Biochemist: The target is a DUF7344 domain-containing protein from Halobacteria, possibly just one domain of it, and the binder is a nanobody.

Target sequence: MTVLDQAHGIPIDPDDAFHVMSNSRRRQVLLSLSQSEEPQTASELAREIAAIENLVAPSEVTGEQRTTVYVALIQSHLEMMDDLGVVDYDERGKRVEATEATKPVANHIREITSACYDPEGSE

Starting nanobody: EVQLVESGGGLVQAGGSLRLSCAASGFTVGLYVMYWYRQAPGKEREWVAAINYDGRTKYADSVKGRFTISRDNSKNTVYLQMNSLKPEDTAVYYCNVYLRGGSSLLNEYWGQGTQVTVSS

Predicted starting complex, target first:
């Protein structure tokens, strides 16, 4: 099932979509929100992303590891993603919600990853 | 639905090798950190290895140089190559991932495990 069956086009410029998808932290924000029925805080997203980046369980993420990601999210990524309409970011509350563009873009991220081989880990 | 199915365990002589597989469904392994853990009889479950989306890996000191984690994104499968096996590697081996399961909560997902027994 493609995004086009649910919405008549994704409400985002193709160049903007590629720009959003070019950064691993922005991709993880979209993937996380696409799996959630509720808003996420920037702190929760930072912990999840920090666990991924540091190869540790989420419960083992240090305050420094989380803060590094958190600062990048609130000072750069979330505002840009909100401006482009792929998330709805409440700067005051530091809460992030999916938009109608979130799941379609996340689905393309999944499709690309599934189609590509892992050049370091397999045939 | 998220599922993880481990296979490839068995009985092996010390010094031998074994390759474990973790077939995943309901999510894309290449987008997350995938983990191997093990639990020996009478012991707490312990972390063994991890692989990130960018191919970076990390290992517990007790297995460094002997075990290799890898994945095949086209098969949505993670592997653990275990070489130079020792009796203390005897355990049930589990693969694991952290995902949101349709709610806002970050959940742990585990396979049912595969038994590895290393005889001396």
């Amino acid at each position: 099932m493609t995004v086009l069956d649910q919405a008549h086009g994704i409400p985002i410029d193709p160049d903007d979509a590629f720009h959003v998808m070019s950064n691993s932290r922005r991709r993880q924000v979209l993937l996380s929100l696409s799996q959630s029925e509720e808003p996420q805080t920037a702190s929760e997203l930072a912990r999840e992303i920090a666990a991924i980046e540091n190869l540790v369980a989420p419960s083992e993420v240090t305050g420094e590891q989380r803060t590094t990601v958190y600062v990048a999210l609130i000072q750069s990524h979330l505002e840009m993603m909100d401006d482009l309409g792929v998330v709805d970011y409440d700067e005051r509350g530091k809460r992030v919600e999916a938009t109608e563009a979130t799941k379609p873009v996340a689905n393309h991220i999944r499709e690309i990853t599934s189609a590509c081989y892992d050049p370091e880990g397999s045939e | 639905e998220v599922q993880l199915v481990e296979s490839g365990g068995g009985l092996v002589q010390a010094g031998g090798s074994l390759r474990l597989s973790c077939a995943a469904s309901g999510f894309t392994v290449g987008l997350y950190v995938m983990y191997w853990y093990r639990q020996a009889p009478g012991k707490e479950r312990e972390w063994v290895a991890a692989i990130n989306y960018d191919g970076r890996t990390k290992y517990a000191d007790s297995v460094k140089g002997r075990f290799t984690i890898s994945r095949d994104n086209s098969k949505n499968t993670v592997y653990l190559q275990m070489n130079s096996l020792k009796p203390e590697d005897t355990a049930v081996y589990y693969c694991n991932v952290y995902l949101r399961g349709g709610s806002s909560l970050l959940n742990e997902y585990w396979g049912q495990g595969t038994q590895v027994t290393v005889s001396s």

Where is the site?

Structural biologist: On a mostly helical surface with adjoining loops, mixing polar and hydrophobic side chains. All structures and binding outcomes here are predicted rather than measured. Numbering runs sequentially along each chain, and each mutant is compared with the template, the best design so far.

Biochemist: Take glycine 30 to threonine, leucine 99 to threonine and arginine 100 to histidine. The first two hardly meet the target, while Arg100, in CDR3, hydrogen-bonds to the target's Gln35 and Gln40 and forms a salt bridge with Glu48. Do these changes improve binding?

Structural biologist: No, predicted binding is worse. His100 hydrogen-bonds to the target's Gln40 and Glu48, but the salt bridge goes, which may contribute.

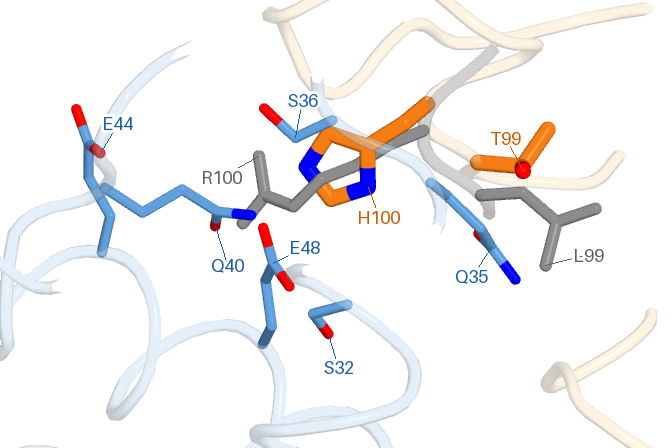
Arginine 100 to histidine and leucine 99 to threonine near the target's Gln35, Gln40 and Glu48, with old side chains gray, new ones orange and target residues blue. In every panel, a dashed line is a polar contact in that particular model; only those that persist from model to model count as bonds in the text.

Biochemist: In CDR1, Leu31 lies against the target's Leu31, Arg110 and Thr113, its backbone bonded to Gln28. Does leucine 31 to tyrosine do anything to binding at all?

Structural biologist: Yes, it strengthens predicted binding, and this becomes the template. Tyr31 touches only the target's Arg110, but the binder's Tyr53 gains the target's Gln28 and Thr113, so the benefit may be indirect.

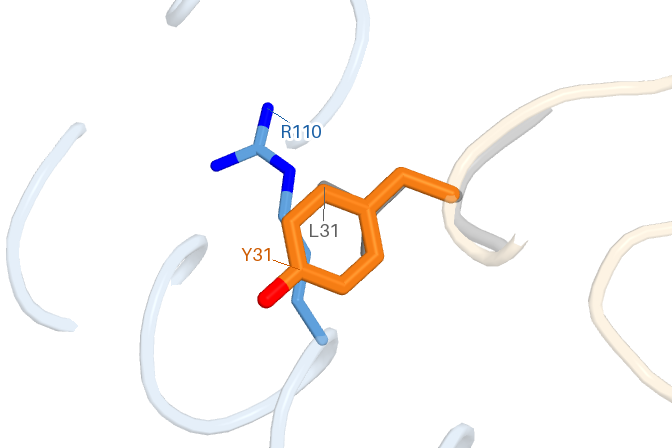
Leucine 31 to tyrosine beside the target's Arg110.

Biochemist: The binder's Tyr35 and Ser103 hydrogen-bond to the target's Val56 and Ser36, respectively. If we make tyrosine 35 to phenylalanine, arginine 100 to tyrosine and serine 103 to glycine, do we lose affinity?

Structural biologist: Yes, predicted affinity falls sharply. The pose moves, and Tyr100 merely rests against the target's Glu48. Both hydrogen bonds and the salt bridge disappear, so no single change can be blamed.

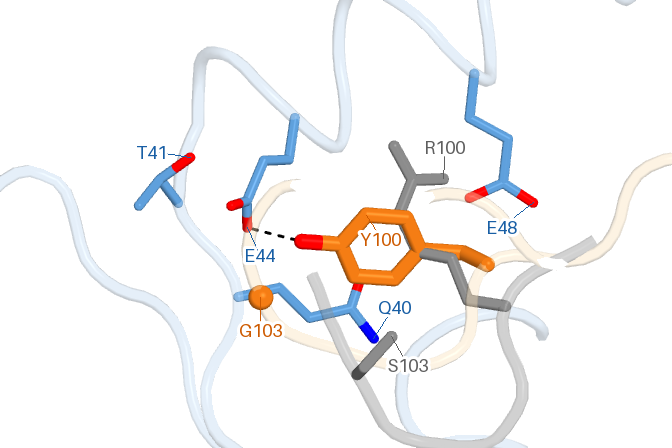
Arginine 100 to tyrosine and serine 103 to glycine near the target's Glu44 and Glu48.

Biochemist: The binder's Gly101 has no steady contact. Is arginine 100 to tyrosine with glycine 101 to arginine beneficial, detrimental or neutral?

Structural biologist: Strongly detrimental, as modelled. Tyr100 hydrogen-bonds to the target's Gln40 and Glu48, but Arg101 finds no partner. Moving the charge along apparently fails to replace the salt bridge.

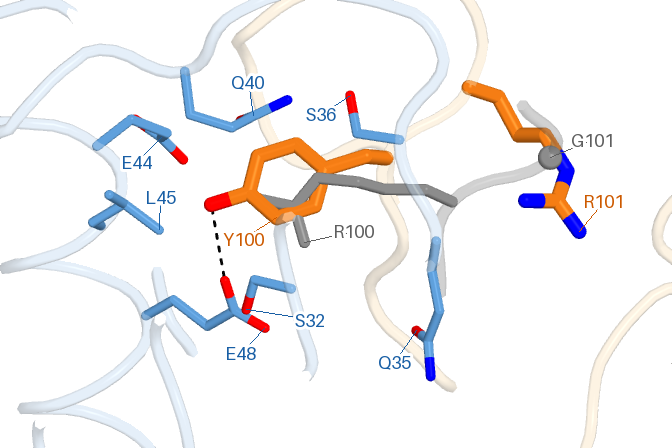
Arginine 100 to tyrosine and glycine 101 to arginine near the target's Gln40 and Glu48.

Biochemist: Our Tyr31 rests on the target's Arg110. Would tyrosine 31 to isoleucine, arginine 100 to tyrosine and serine 103 to glycine bind weaker or stronger?

Structural biologist: Much weaker, the prediction says. The binder shifts, Tyr100 meets the target's Glu48 and Ile52, and Gly103 holds nothing steadily. The binder's Val33 also leaves the target's Leu55, suggesting a loosened hydrophobic contact.

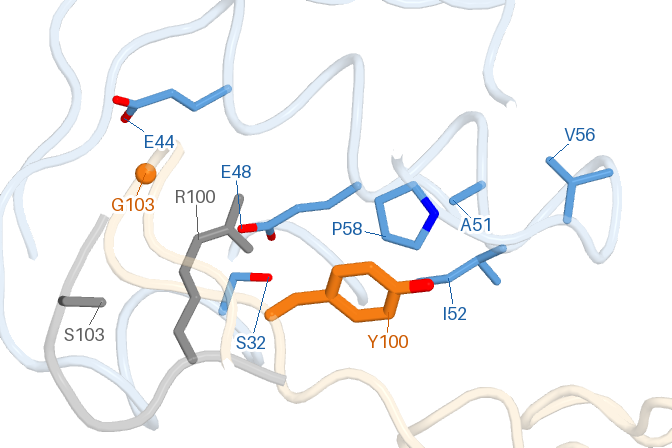
Arginine 100 to tyrosine and serine 103 to glycine near the target's Glu48 and Ile52.

Biochemist: Our Tyr35 covers the target's Val56 and Ala57, and our Leu106 touches its Glu48. Does tyrosine 35 to glutamate with leucine 106 to arginine improve binding?

Structural biologist: No, it is predicted to be far worse. No reliable pose emerges, so new contacts can't be read. A charge beside that nonpolar loop is plausibly costly.

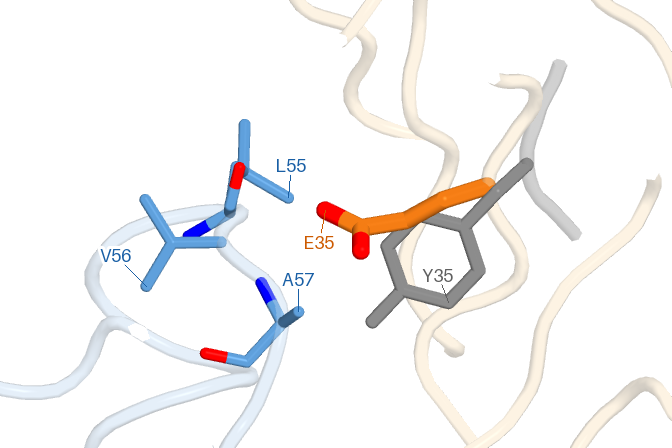
Tyrosine 35 to glutamate by the target's Leu55, Val56 and Ala57.

Biochemist: Next, isoleucine 51 to leucine, asparagine 52 to phenylalanine and glycine 102 to asparagine. The old residues respectively graze the target's Tyr117, touch Leu55 and pair backbones with Glu37. Any effect?

Structural biologist: Yes, computed binding weakens greatly. Phe52 contacts the target's Ile52 and Leu55, but the backbone pairing goes, and our Val33 loses that leucine. The ring may crowd its neighbors.

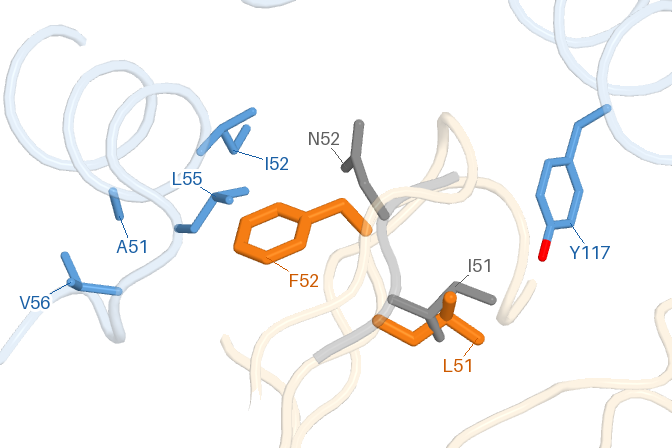
Asparagine 52 to phenylalanine and isoleucine 51 to leucine near the target's Ile52, Leu55 and Tyr117.

Biochemist: Our Val33 sits against the target's Ile52 and Leu55. Do we lose affinity with valine 33 to leucine plus tyrosine 31 to leucine?

Structural biologist: Yes, a great deal in the prediction. Leu33 keeps both partners, but the pose shifts and our Tyr53 loses the target's Gln28 and Thr113. Reverting position 31 may undo its earlier benefit.

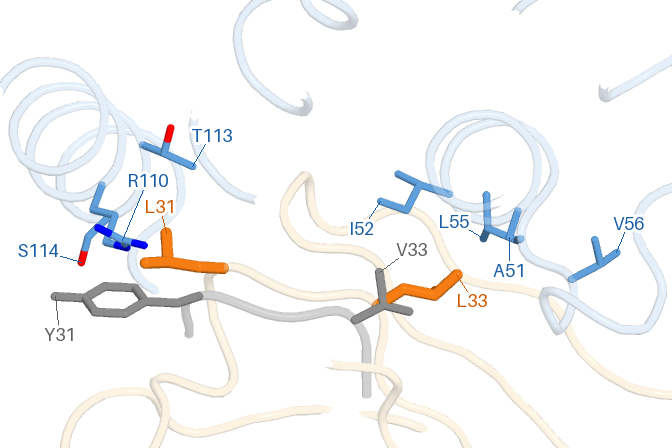
Tyrosine 31 to leucine and valine 33 to leucine near the target's Ile52, Leu55 and Arg110.

Biochemist: In CDR2, Arg56 hydrogen-bonds to the backbone of the target's Ile52 and Glu53. How would you label arginine 56 to lysine with arginine 100 to asparagine?

Structural biologist: Severely detrimental by prediction, with no trustworthy pose. Lysine offers fewer hydrogen-bonding options and asparagine cannot form a salt bridge, so either could matter.

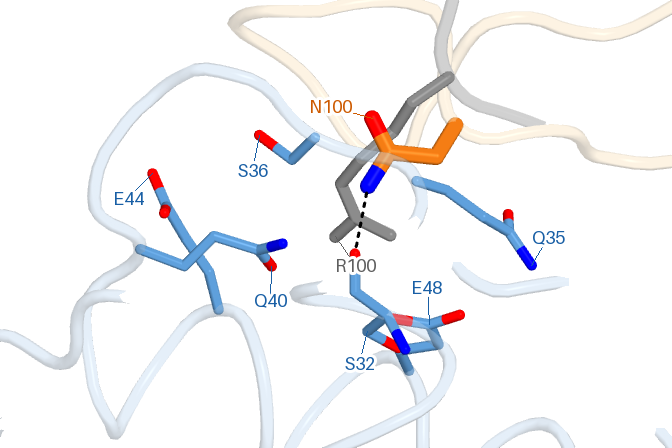
Arginine 100 to asparagine near the target's Gln40 and Glu48.

Biochemist: What about valine 33 to leucine with tyrosine 35 to phenylalanine, both facing the target's stretch from Ile52 to Ala57? Weaker or stronger?

Structural biologist: Stronger, the model says, and this is the new template. Leu33 touches the target's Leu55, while Phe35 covers Val56 and Ala57 without the hydrogen bond. The pair probably suits this nonpolar patch, although each change appeared in a losing mutant.

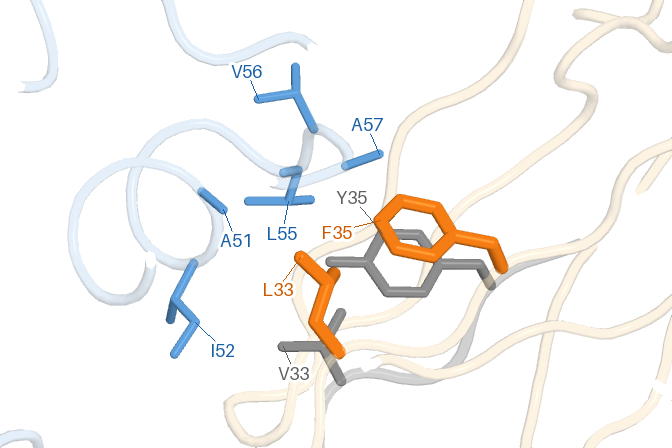
Valine 33 to leucine and tyrosine 35 to phenylalanine against the target's Leu55, Val56 and Ala57.

Biochemist: Our Arg100 retains its salt bridge, and Ser103 now only brushes the target's Ser36. Does arginine 100 to tyrosine with serine 103 to valine improve binding?

Structural biologist: No, it's roughly neutral in the prediction, so the template stays. In a shifted pose, Tyr100 nestles among the target's Gln28, Leu31, Ser32, Glu48 and Ile52, and Val103 meets Glu44. That packing may offset the lost salt bridge.

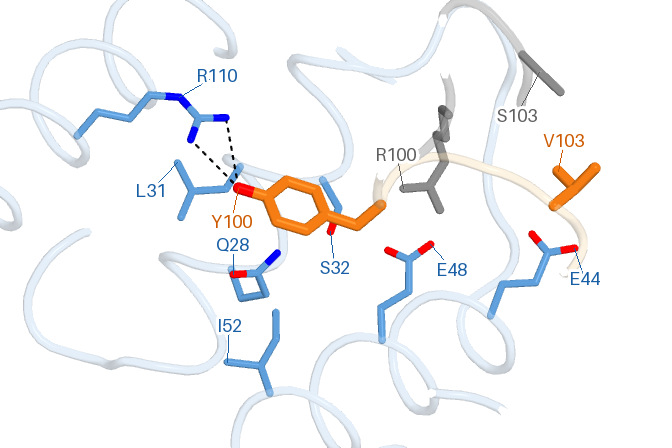
Arginine 100 to tyrosine and serine 103 to valine near the target's Leu31, Glu44 and Ile52.

Biochemist: Does phenylalanine 35 to asparagine, replacing the ring on the target's Val56 and Ala57, do anything?

Structural biologist: Yes, it weakens predicted binding drastically. Asn35 makes no lasting contact and the binder moves. This lone change suggests a small polar side chain cannot replace the ring.

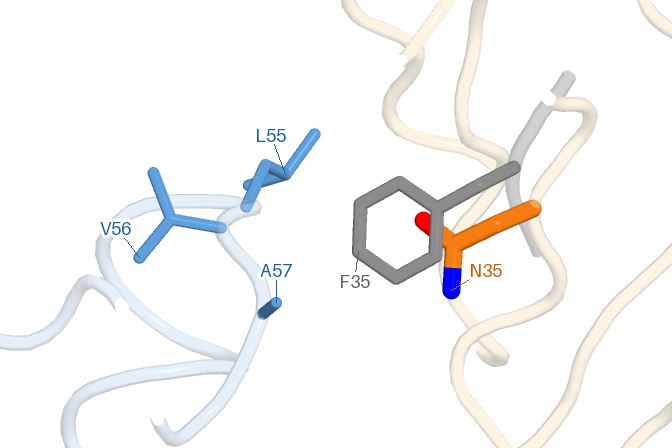
Phenylalanine 35 to asparagine by the target's Val56 and Ala57.

Biochemist: Our Asp54 touches the target's Tyr117, and our Ser104 bonds to its Glu38. Does phenylalanine 35 to valine, with aspartate 54 to tryptophan and serine 104 to methionine, cost affinity?

Structural biologist: Yes, modelled affinity drops steeply. The pose changes, Trp54 meets the target's Ser24 and Glu53, and Met104 only skims the surface. Val35 has no steady contact, hinting that size matters there too.

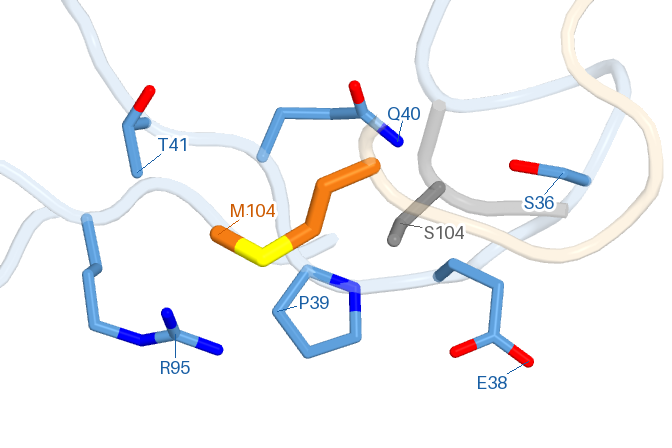
Serine 104 to methionine near the target's Glu38, Pro39 and Gln40.

Biochemist: Our Tyr32 touches the target's Gln35, and our Asn52 bonds to the backbone of its Ile52. Which label fits tyrosine 32 to histidine with asparagine 52 to leucine?

Structural biologist: Neutral, as computed, and neither is kept. His32 scarcely reaches the target, while Leu52 trades the hydrogen bond for packing on the target's Ile52, perhaps an even exchange.

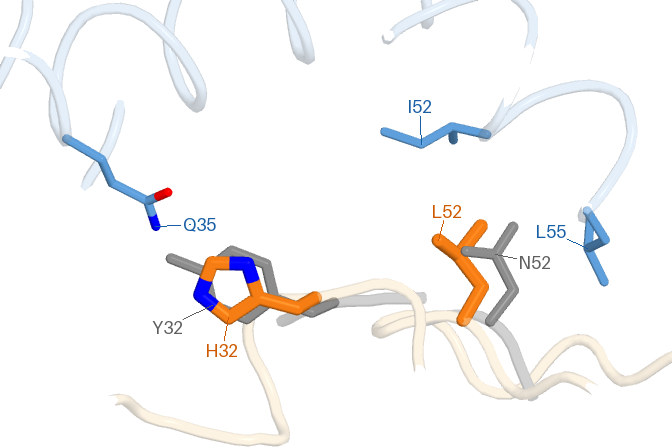
Asparagine 52 to leucine and tyrosine 32 to histidine near the target's Gln35 and Ile52.

Biochemist: In CDR3, Tyr98 lies on the target's Ala57 and Pro58. Would tyrosine 98 to phenylalanine bind weaker or stronger?

Structural biologist: Probably neither; the predictions are roughly equal, and tyrosine stays. Phe98 keeps both contacts, so the hydroxyl seems dispensable.

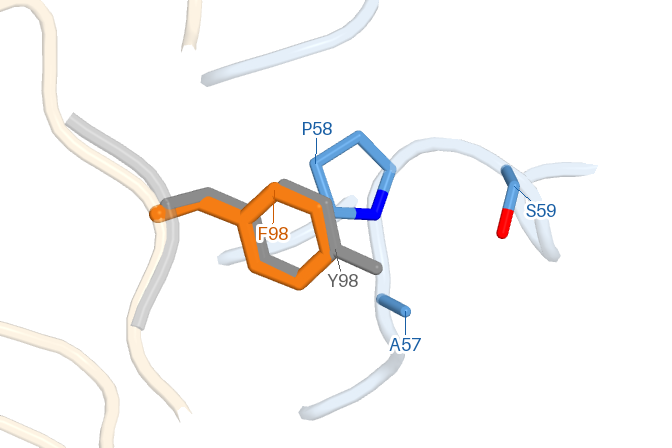
Tyrosine 98 to phenylalanine beside the target's Ala57 and Pro58.

Biochemist: Our Tyr31, Arg100 and Ser103 still meet the target's Arg110, Glu48 and, faintly, Ser36. On this template, do tyrosine 31 to isoleucine, arginine 100 to tyrosine and serine 103 to glycine improve binding?

Structural biologist: Yes, predicted binding improves, making this the template. The pose shifts: Ile31 touches the target's Arg110 and Thr113, Tyr100 packs among Gln28, Leu31, Ser32 and Ile52, and Gly103's backbone bonds to Arg47. These same changes failed before we had Leu33 and Phe35, a pair that may let the tyrosine seat differently.

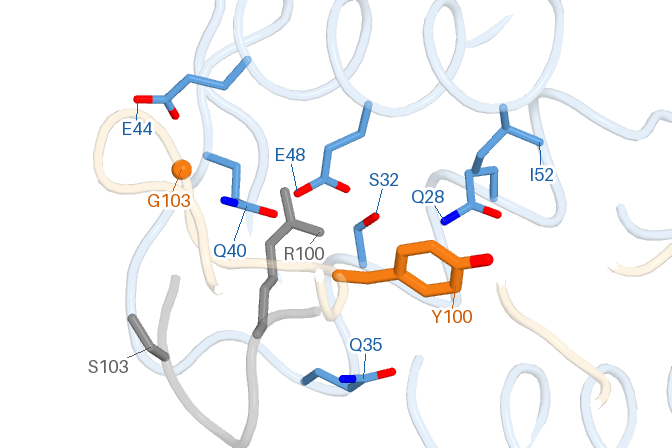
Arginine 100 to tyrosine and serine 103 to glycine near the target's Gln28, Ser32 and Ile52.

Biochemist: Our Asn52 rests on the target's Leu55. Does asparagine 52 to aspartate affect binding at all?

Structural biologist: Yes, it greatly weakens predicted binding. Asp52 keeps that contact, but our Tyr53 and Arg71 lose the target's Tyr117. Since the shape barely changes, charge beside a hydrophobic patch is the likely problem.

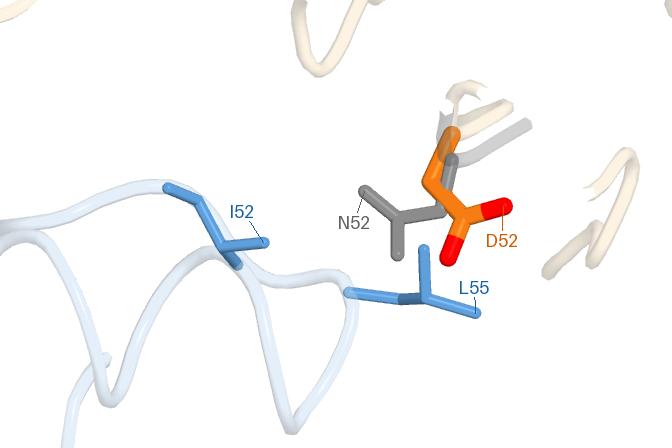
Asparagine 52 to aspartate beside the target's Ile52 and Leu55.

Biochemist: Which design is best overall?

Structural biologist: The one carrying Ile31, Leu33, Phe35, Tyr100 and Gly103. Its interface is confidently modelled, and it is predicted to bind far better than the start.

Final nanobody: EVQLVESGGGLVQAGGSLRLSCAASGFTVGIYLMFWYRQAPGKEREWVAAINYDGRTKYADSVKGRFTISRDNSKNTVYLQMNSLKPEDTAVYYCNVYLYGGGSLLNEYWGQGTQVTVSS

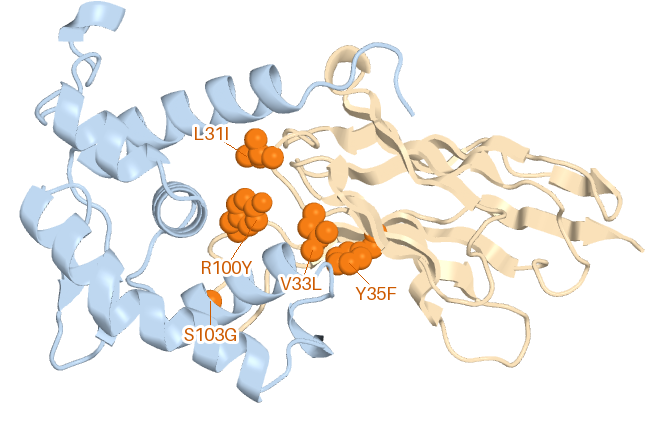
The whole final complex, target pale blue and binder pale orange, with side chains that differ from the start as orange spheres.

Biochemist: So what does this target want?

Structural biologist: The predictions favor hydrophobic cover for the target's Leu55 to Pro58, supplied by the binder's Leu33, Phe35 and a ring at 98. They favor an uncharged binder residue at 52, and retain Arg56 bonding to the target's backbone nearby. At the other edge, the binder's Ile31 and Tyr53 cover the target's Thr113, reaching Arg110 and Tyr117 respectively.

At binder position 100, they favor either arginine paired with the target's Glu48 or tyrosine packed between its Leu31 and Ile52. Tyrosine holds up only alongside the binder's Leu33 and Phe35, and does best with Ile31 and Gly103. Avoid small or charged side chains at binder position 35 and aspartate at 52, and retest changes whenever the template changes.